# Reshaping a minibinder against an Aquitalea PAAR protein

The surface covered by this binder combined short strands with loops, offering nonpolar side chains, a proline-rich stretch and exposed backbone. It belonged to a PAAR domain-containing protein from Aquitalea.

Target sequence: MSRYAIRQHDSLTGGGEVLDVIPDGPVVEGIGLSFVGGKAKCFRCGQVGTIVADGPRGSVGGLNGYTVALNNDLVMCHCPVPPRLLHSSTAWQVD

The starting 91-residue minibinder: MSLEELVERRVERFIRAARRPRKVSLLVYKSNFYVVMLDEGIPQALTFLNLSRRELRRVVREAIRIFRRRGIEVEMWNEEEILEVLEEAND

Folding the sequences together gives this model.
Amino acid sequence: MSRYAIRQHDSLTGGGEVLDVIPDGPVVEGIGLSFVGGKAKCFRCGQVGTIVADGPRGSVGGLNGYTVALNNDLVMCHCPVPPRLLHSSTAWQVD
Amino acid sequence: MSLEELVERRVERFIRAARRPRKVSLLVYKSNFYVVMLDEGIPQALTFLNLSRRELRRVVREAIRIFRRRGIEVEMWNEEEILEVLEEAND
Repeated sequence: MSRYAIRQHDSLTGGGEVLDVIPDGPVVEGIGLSFVGGKAKCFRCGQVGTIVADGPRGSVGGLNGYTVALNNDLVMCHCPVPPRLLHSSTAWQVD
Repeated sequence: MSLEELVERRVERFIRAARRPRKVSLLVYKSNFYVVMLDEGIPQALTFLNLSRRELRRVVREAIRIFRRRGIEVEMWNEEEILEVLEEAND
């Protein structure tokens, strides 16, 4: 089961943009990683929603108290179909 | 394993991951069921996708039963649709 870390500016299903990064956190290919509980803007409804963990994410502990956001995590913006995060880099994989 | 056994396993894993939340929020949309905990610790979700109407009823019913048995409050984001799913008598 392959999951990939989400970075700032990554998109959402239906359009959108991840806004938050882990403070002082890892950088992958020049862009900081985002986290569960961070914010993402949904372009479908125009709302800023919360990133919510969905599905297994291995035994990797948090980074400075943050849980790395992964592809296919949800954004709770109150759309009838909650968008999911789309990764743009495969350089950081979590099994 | 039965669908109800699968639901129980997934719900219990969710409860452990969410560190036994006080409340969960439920959303049903078309053939999909979402359980979300936003307000305590690290936000977590549990999702069941592409269910038949009969499967949806069984999954929603069993999930609610387990949460209530565990003393976890259930908030229904779209109460009318959720109640409609639960009231269907179809097999």

Binder Leu27, Tyr29 and Tyr34 covered the target's Pro80–Pro82 stretch, while binder Val36, Leu38 and Trp77 gathered around target Met76. Binder Pro43 and Ala45 made backbone hydrogen bonds to target Ala53.

All structures and changes in binding here were computed, and none was measured. A script made each candidate by replacing residues in the incumbent, the best binder so far.

## 1. Y29L and V36F

Our calculations indicated that Y29L with V36F disfavored complex formation. Binder Tyr29 had rested on target Pro80 and Val81, and binder Val36 on target Val52 and Met76. No reliable pose emerged. Losing a ring against proline, or crowding the valine's site, could have been responsible.

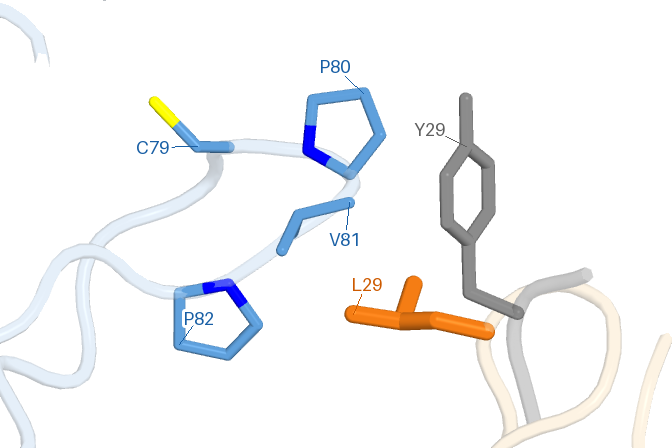
Y29L near target Pro80 and Val81, with old side chains gray, new ones orange and target residues blue. Throughout, dashed lines are the polar contacts of just the one model drawn; the text counts only contacts that most of the models share.

## 2. L38F and A45L

With L38F and A45L, predicted binding was looser than the incumbent's. Binder Leu38 had touched target Met76, and binder Ala45 had lain against target Ala53 and Asp54. Both replacements added bulk, perhaps too much, and the placement became uncertain.

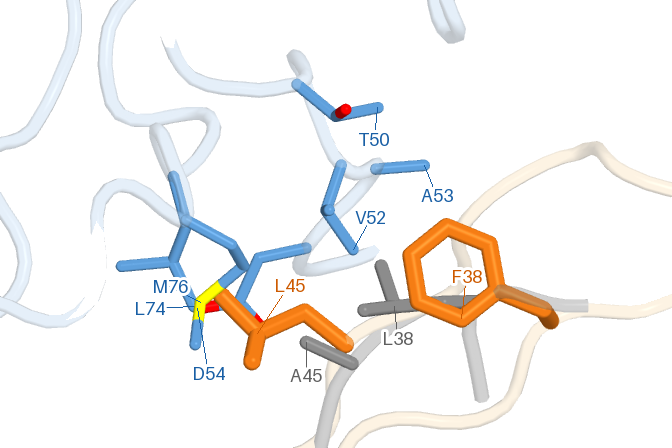
L38F and A45L on the incumbent's pose, near target Ala53, Asp54 and Met76.

## 3. I42D and P43Y

The I42D, P43Y candidate's predicted affinity sank below the incumbent's. Binder Ile42 had contacted target Val36 and Thr67, while binder Pro43 had nestled against target Val36, Gly37, Thr50 and Val52. The candidate could not be docked convincingly, possibly because a charge and a large ring disrupted this compact loop.

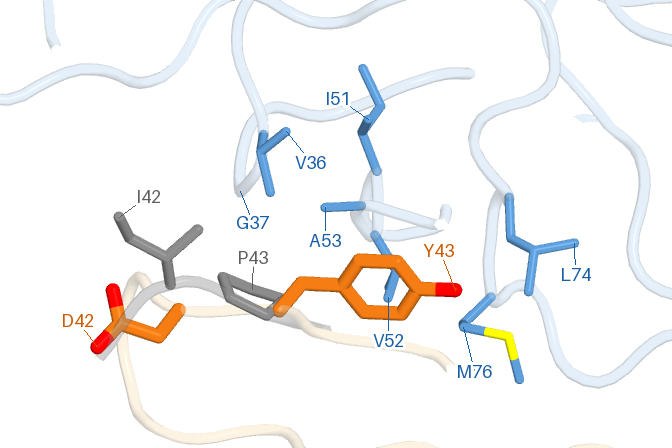
I42D and P43Y on the incumbent's pose, near target Val36, Gly37 and Val52.

## 4. G41K and Q44R

Next came G41K with Q44R, whose modelled binding was stronger, making it the incumbent. Binder Lys41 grazed target Gly65, where glycine had made no lasting contact. Binder Arg44, like the glutamine, only brushed target Val52 and Ala53. Such light contacts did not explain the gain.

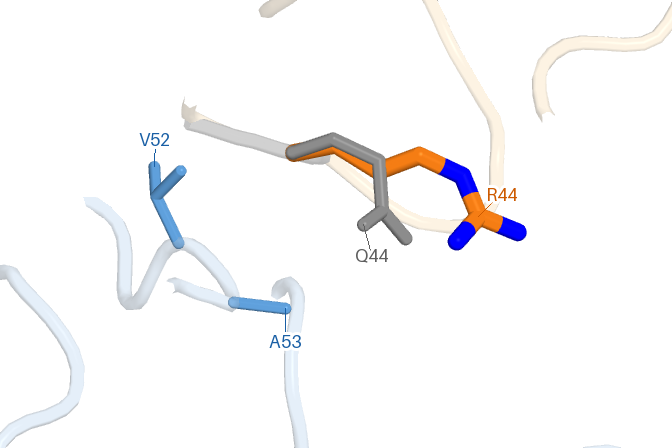
Q44R beside target Val52 and Ala53.

## 5. L38Y, P43L and W77N

What L38Y, P43L and W77N did to predicted binding was reduce it sharply. Binder Leu38 and Trp77 had both covered target Met76, the tryptophan also reaching target His78. No dependable pose remained. Asparagine offered far less nonpolar surface, and losing binder Pro43 may have loosened the loop at target Ala53.

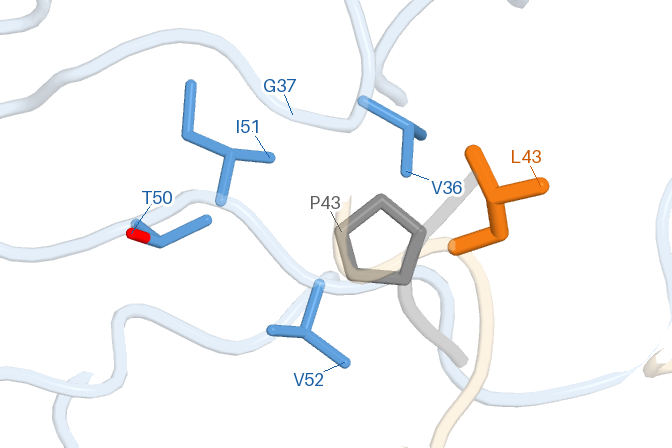
P43L on the incumbent's pose, near target Val36, Gly37 and Val52.

## 6. L38M and E62R

Calculations indicated that L38M with E62R favored complex formation, and both were carried forward. Binder Met38 kept leucine's contacts with target Thr50 and Met76 and added Val52, plausibly through its longer, flexible chain. Binder position 62, in the second helix, stayed off the interface, though its charge reversal may have contributed.

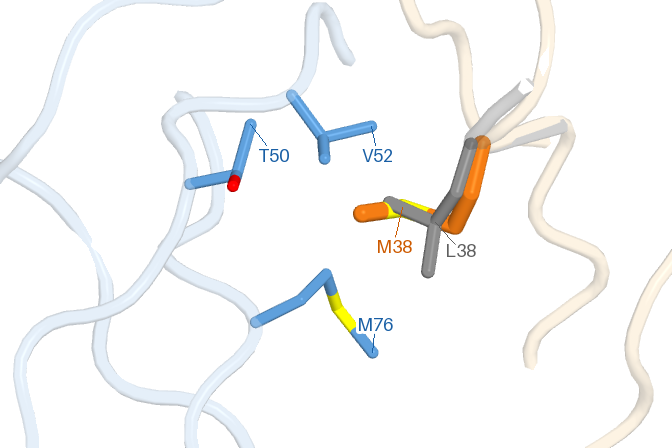
L38M among target Thr50, Val52 and Met76.

## 7. Y34I, I42T, R44F and T47H

With Y34I, I42T, R44F and T47H, predicted binding was far looser. Binder Tyr34 had leaned on target Pro82, and binder Thr47 had hydrogen-bonded to target Asp54. The replacements removed that ring and that hydroxyl while altering the loop between them, and the model found no convincing arrangement.

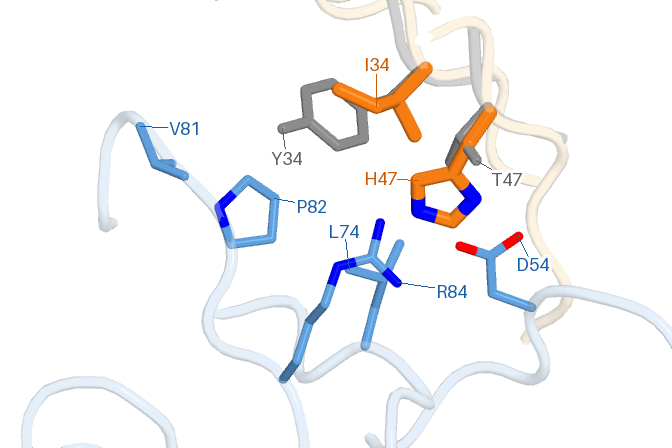
Y34I and T47H on the incumbent's pose, near target Pro82 and Asp54.

## 8. L6E, I42E and I66V

The L6E, I42E, I66V candidate's computed affinity fell far below the incumbent's. Binder Glu42 gained a hydrogen bond to target Thr67 but lost isoleucine's contact with target Val36, and binder Val36 lost target Val52. The other replacements lay in helices off the interface, where they may have unsettled the fold.

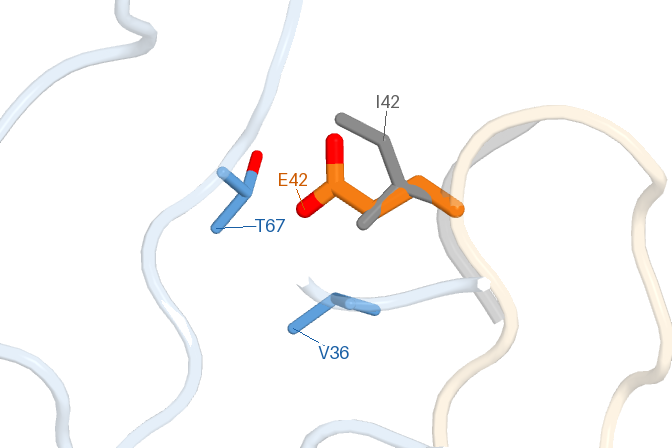
I42E beside target Val36 and Thr67.

## 9. M38A, L46N and L49F

For M38A with L46N and L49F, modelled binding was much weaker, with no trustworthy pose. Alanine probably could not span target Thr50, Val52 and Met76 as binder Met38 had. In the binder's third strand, Leu46 had lacked steady target contact and Leu49 had only skimmed target Arg84.

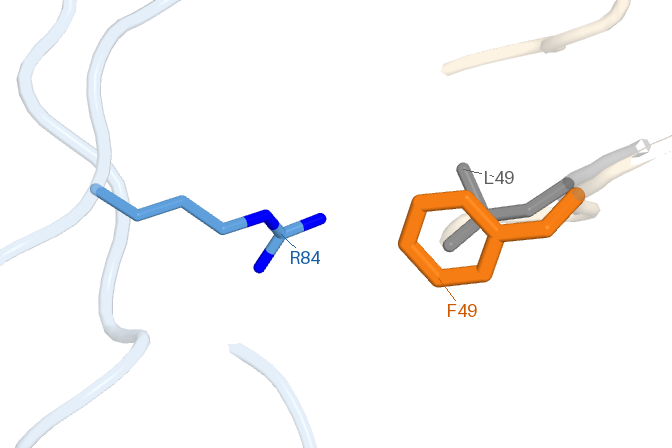
L49F on the incumbent's pose, near target Arg84.

## 10. R19E and M37P

R19E with M37P greatly reduced predicted binding. Neither binder loop residue had consistently touched the target, so the contacts did not explain why the pose became uncertain.

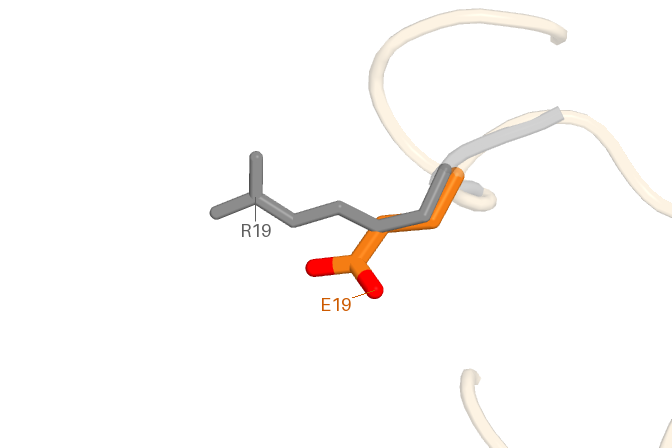
R19E on the incumbent's pose, with no target residue close enough to draw.

## 11. Y29D, M38K, I42K and R44K

Calculations indicated that Y29D, M38K, I42K and R44K strongly disfavored complex formation, and no clear pose emerged. Three replacements put charges where binder side chains had covered target Pro80, Met76 and Val36. Burying charge against such nonpolar groups is usually costly.

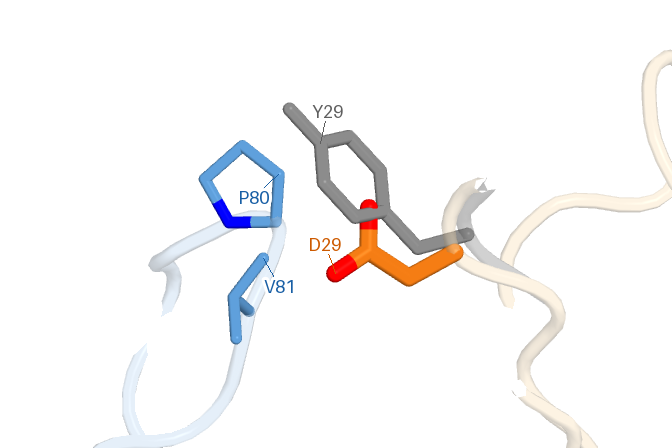
Y29D on the incumbent's pose, near target Pro80 and Val81.

## 12. Y34L, V36L, I42Q and P43Q

With Y34L, V36L, I42Q and P43Q, predicted binding was far looser and the placement unresolved. Binder Val36 and Pro43 had both fitted against target Val52, where longer side chains may have lacked room. The binder also gave up its ring on target Pro82.

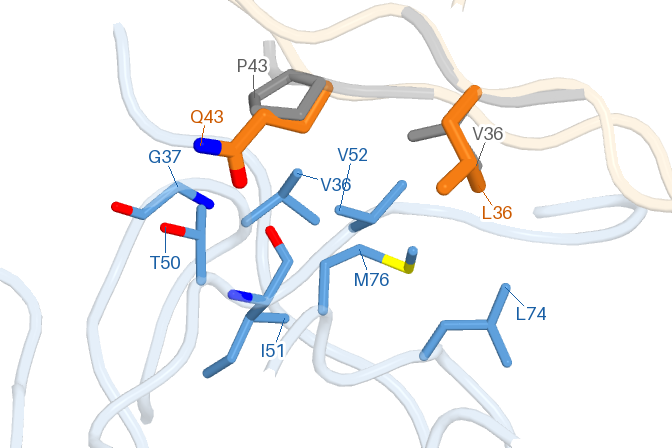
V36L and P43Q on the incumbent's pose, near target Val36, Val52 and Met76.

## 13. K30E, M37P and I42E

The K30E, M37P, I42E candidate's predicted affinity rose far above the incumbent's, and it took over. Binder Glu42 traded isoleucine's packing for hydrogen bonds to target Thr67, including its backbone. Binder Arg44 settled onto target Ala53, while binder Pro43 left target Gly37. Binder Glu30 and Pro37 made no steady target contact. Both I42E and M37P had appeared in much poorer candidates, so context evidently mattered.

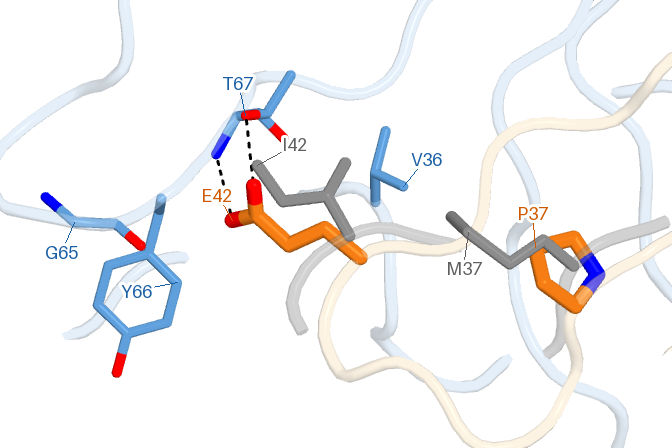
I42E and M37P, with target Val36, Gly65, Tyr66 and Thr67.

## 14. E8R, V28A, N32R and E42M

For E8R, V28A, N32R and E42M, modelled binding was stronger, and all four were kept. Binder Met42 exchanged glutamate's hydrogen bonds for packing on target Tyr66 and Thr67, and binder Arg32 newly reached target Val81. This added coverage perhaps outweighed those bonds and binder Ala45's lost contact with target Asp54. Binder positions 8 and 28 remained off the interface.

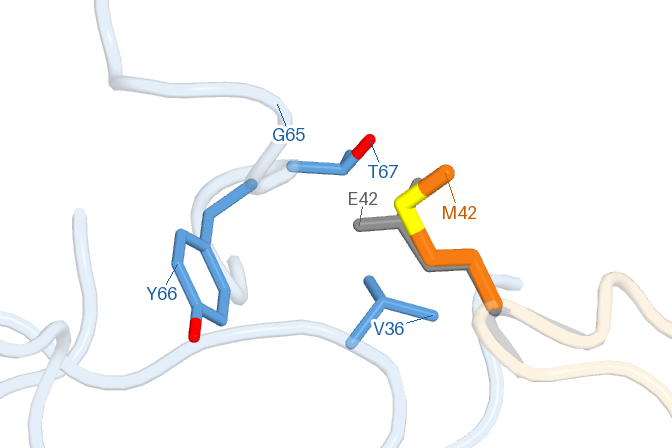
E42M beside target Tyr66 and Thr67.

## 15. L27R, K41G, M42S and R44L

L27R, K41G, M42S and R44L cut predicted binding sharply, leaving no reliable pose. Binder Leu27 had covered target Pro80 and Pro82, an unpromising site for charge. Serine lacked binder Met42's reach, and leucine lacked the side-chain donors of binder Arg44, which now hydrogen-bonded to target Gly55's backbone.

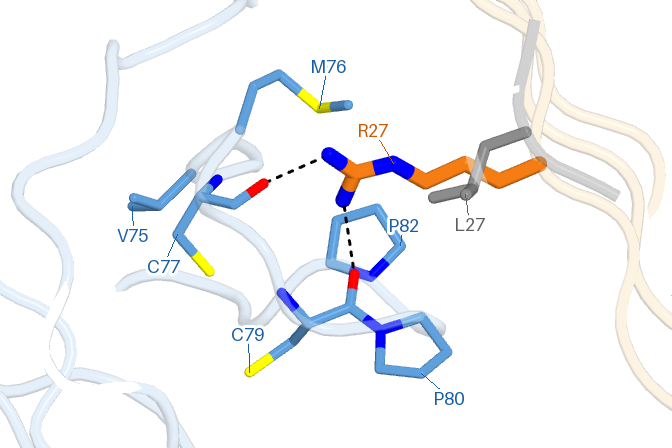
L27R near target Met76, Pro80 and Pro82.

## 16. L27E, Y29L, R32K and M38F

Calculations indicated that L27E, Y29L, R32K and M38F strongly disfavored complex formation, with the pose undetermined. Three replacements changed the binder's cover over target Pro80–Pro82, plausibly spoiling its nonpolar fit. The fourth again put a rigid ring at binder position 38, which had faced target Met76.

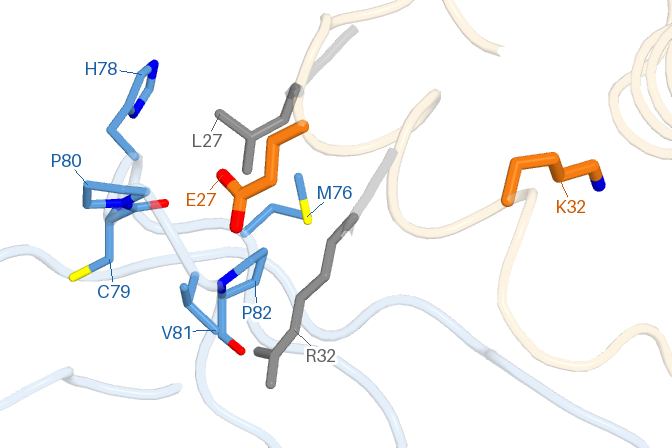
L27E and R32K on the incumbent's pose, near target Pro80, Val81 and Pro82.

## 17. Y29H and R44Y

With Y29H and R44Y, predicted binding was far looser, and no credible pose emerged. Histidine offered target Pro80 and Val81 a smaller, more polar ring than binder Tyr29. Tyrosine probably could not reproduce binder Arg44's fit at target Ala53 and Gly55.

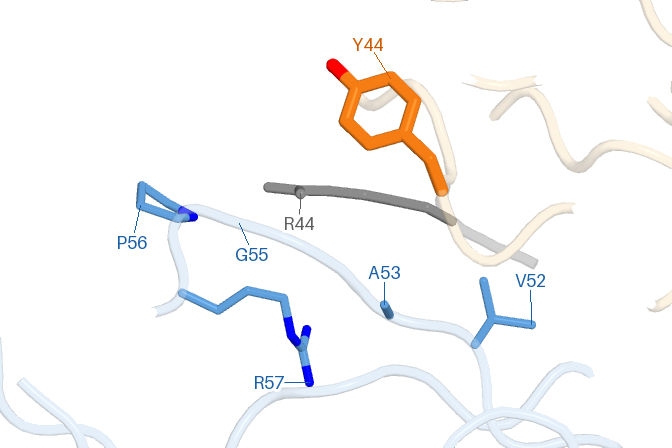
R44Y on the incumbent's pose, near target Ala53, Gly55 and Arg57.

## What the predictions favored

Candidate 14 was the overall best, with a confidently modelled interface and far stronger predicted binding than the start.

Its sequence: MSLEELVRRRVERFIRAARRPRKVSLLAYESRFYVVPMDEKMPRALTFLNLSRRELRRVVRRAIRIFRRRGIEVEMWNEEEILEVLEEAND

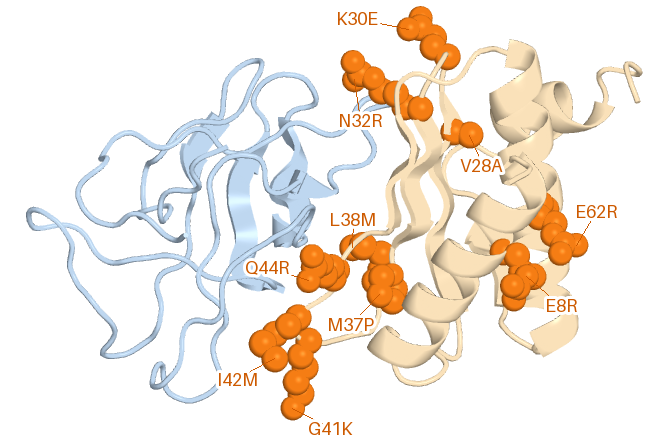
The final complex, with the target pale blue, the binder pale orange and side chains differing from the start as orange spheres.

Because replacements always came in groups, each preference remained an inference. The predictions favored nonpolar and aromatic cover for target Pro80–Pro82, supplied by binder Leu27, Tyr29 and Tyr34, with Arg32 alongside. Around target Met76, they favored a compact binder Val36, a flexible Met38 and the broad ring of Trp77.

They also favored keeping binder Pro43 and Ala45 backbone-bonded to target Ala53, with binder Arg44 bonding to target Gly55 and binder Thr47 to target Asp54. Binder position 42 was more adaptable, with glutamate and then methionine engaging target Thr67 in improved candidates.

The changes to avoid, by these predictions, were charges at binder positions 27, 29 and 38, rings at 38, extra bulk at 36, 43 and 45, and loss of the tyrosines at 29 and 34.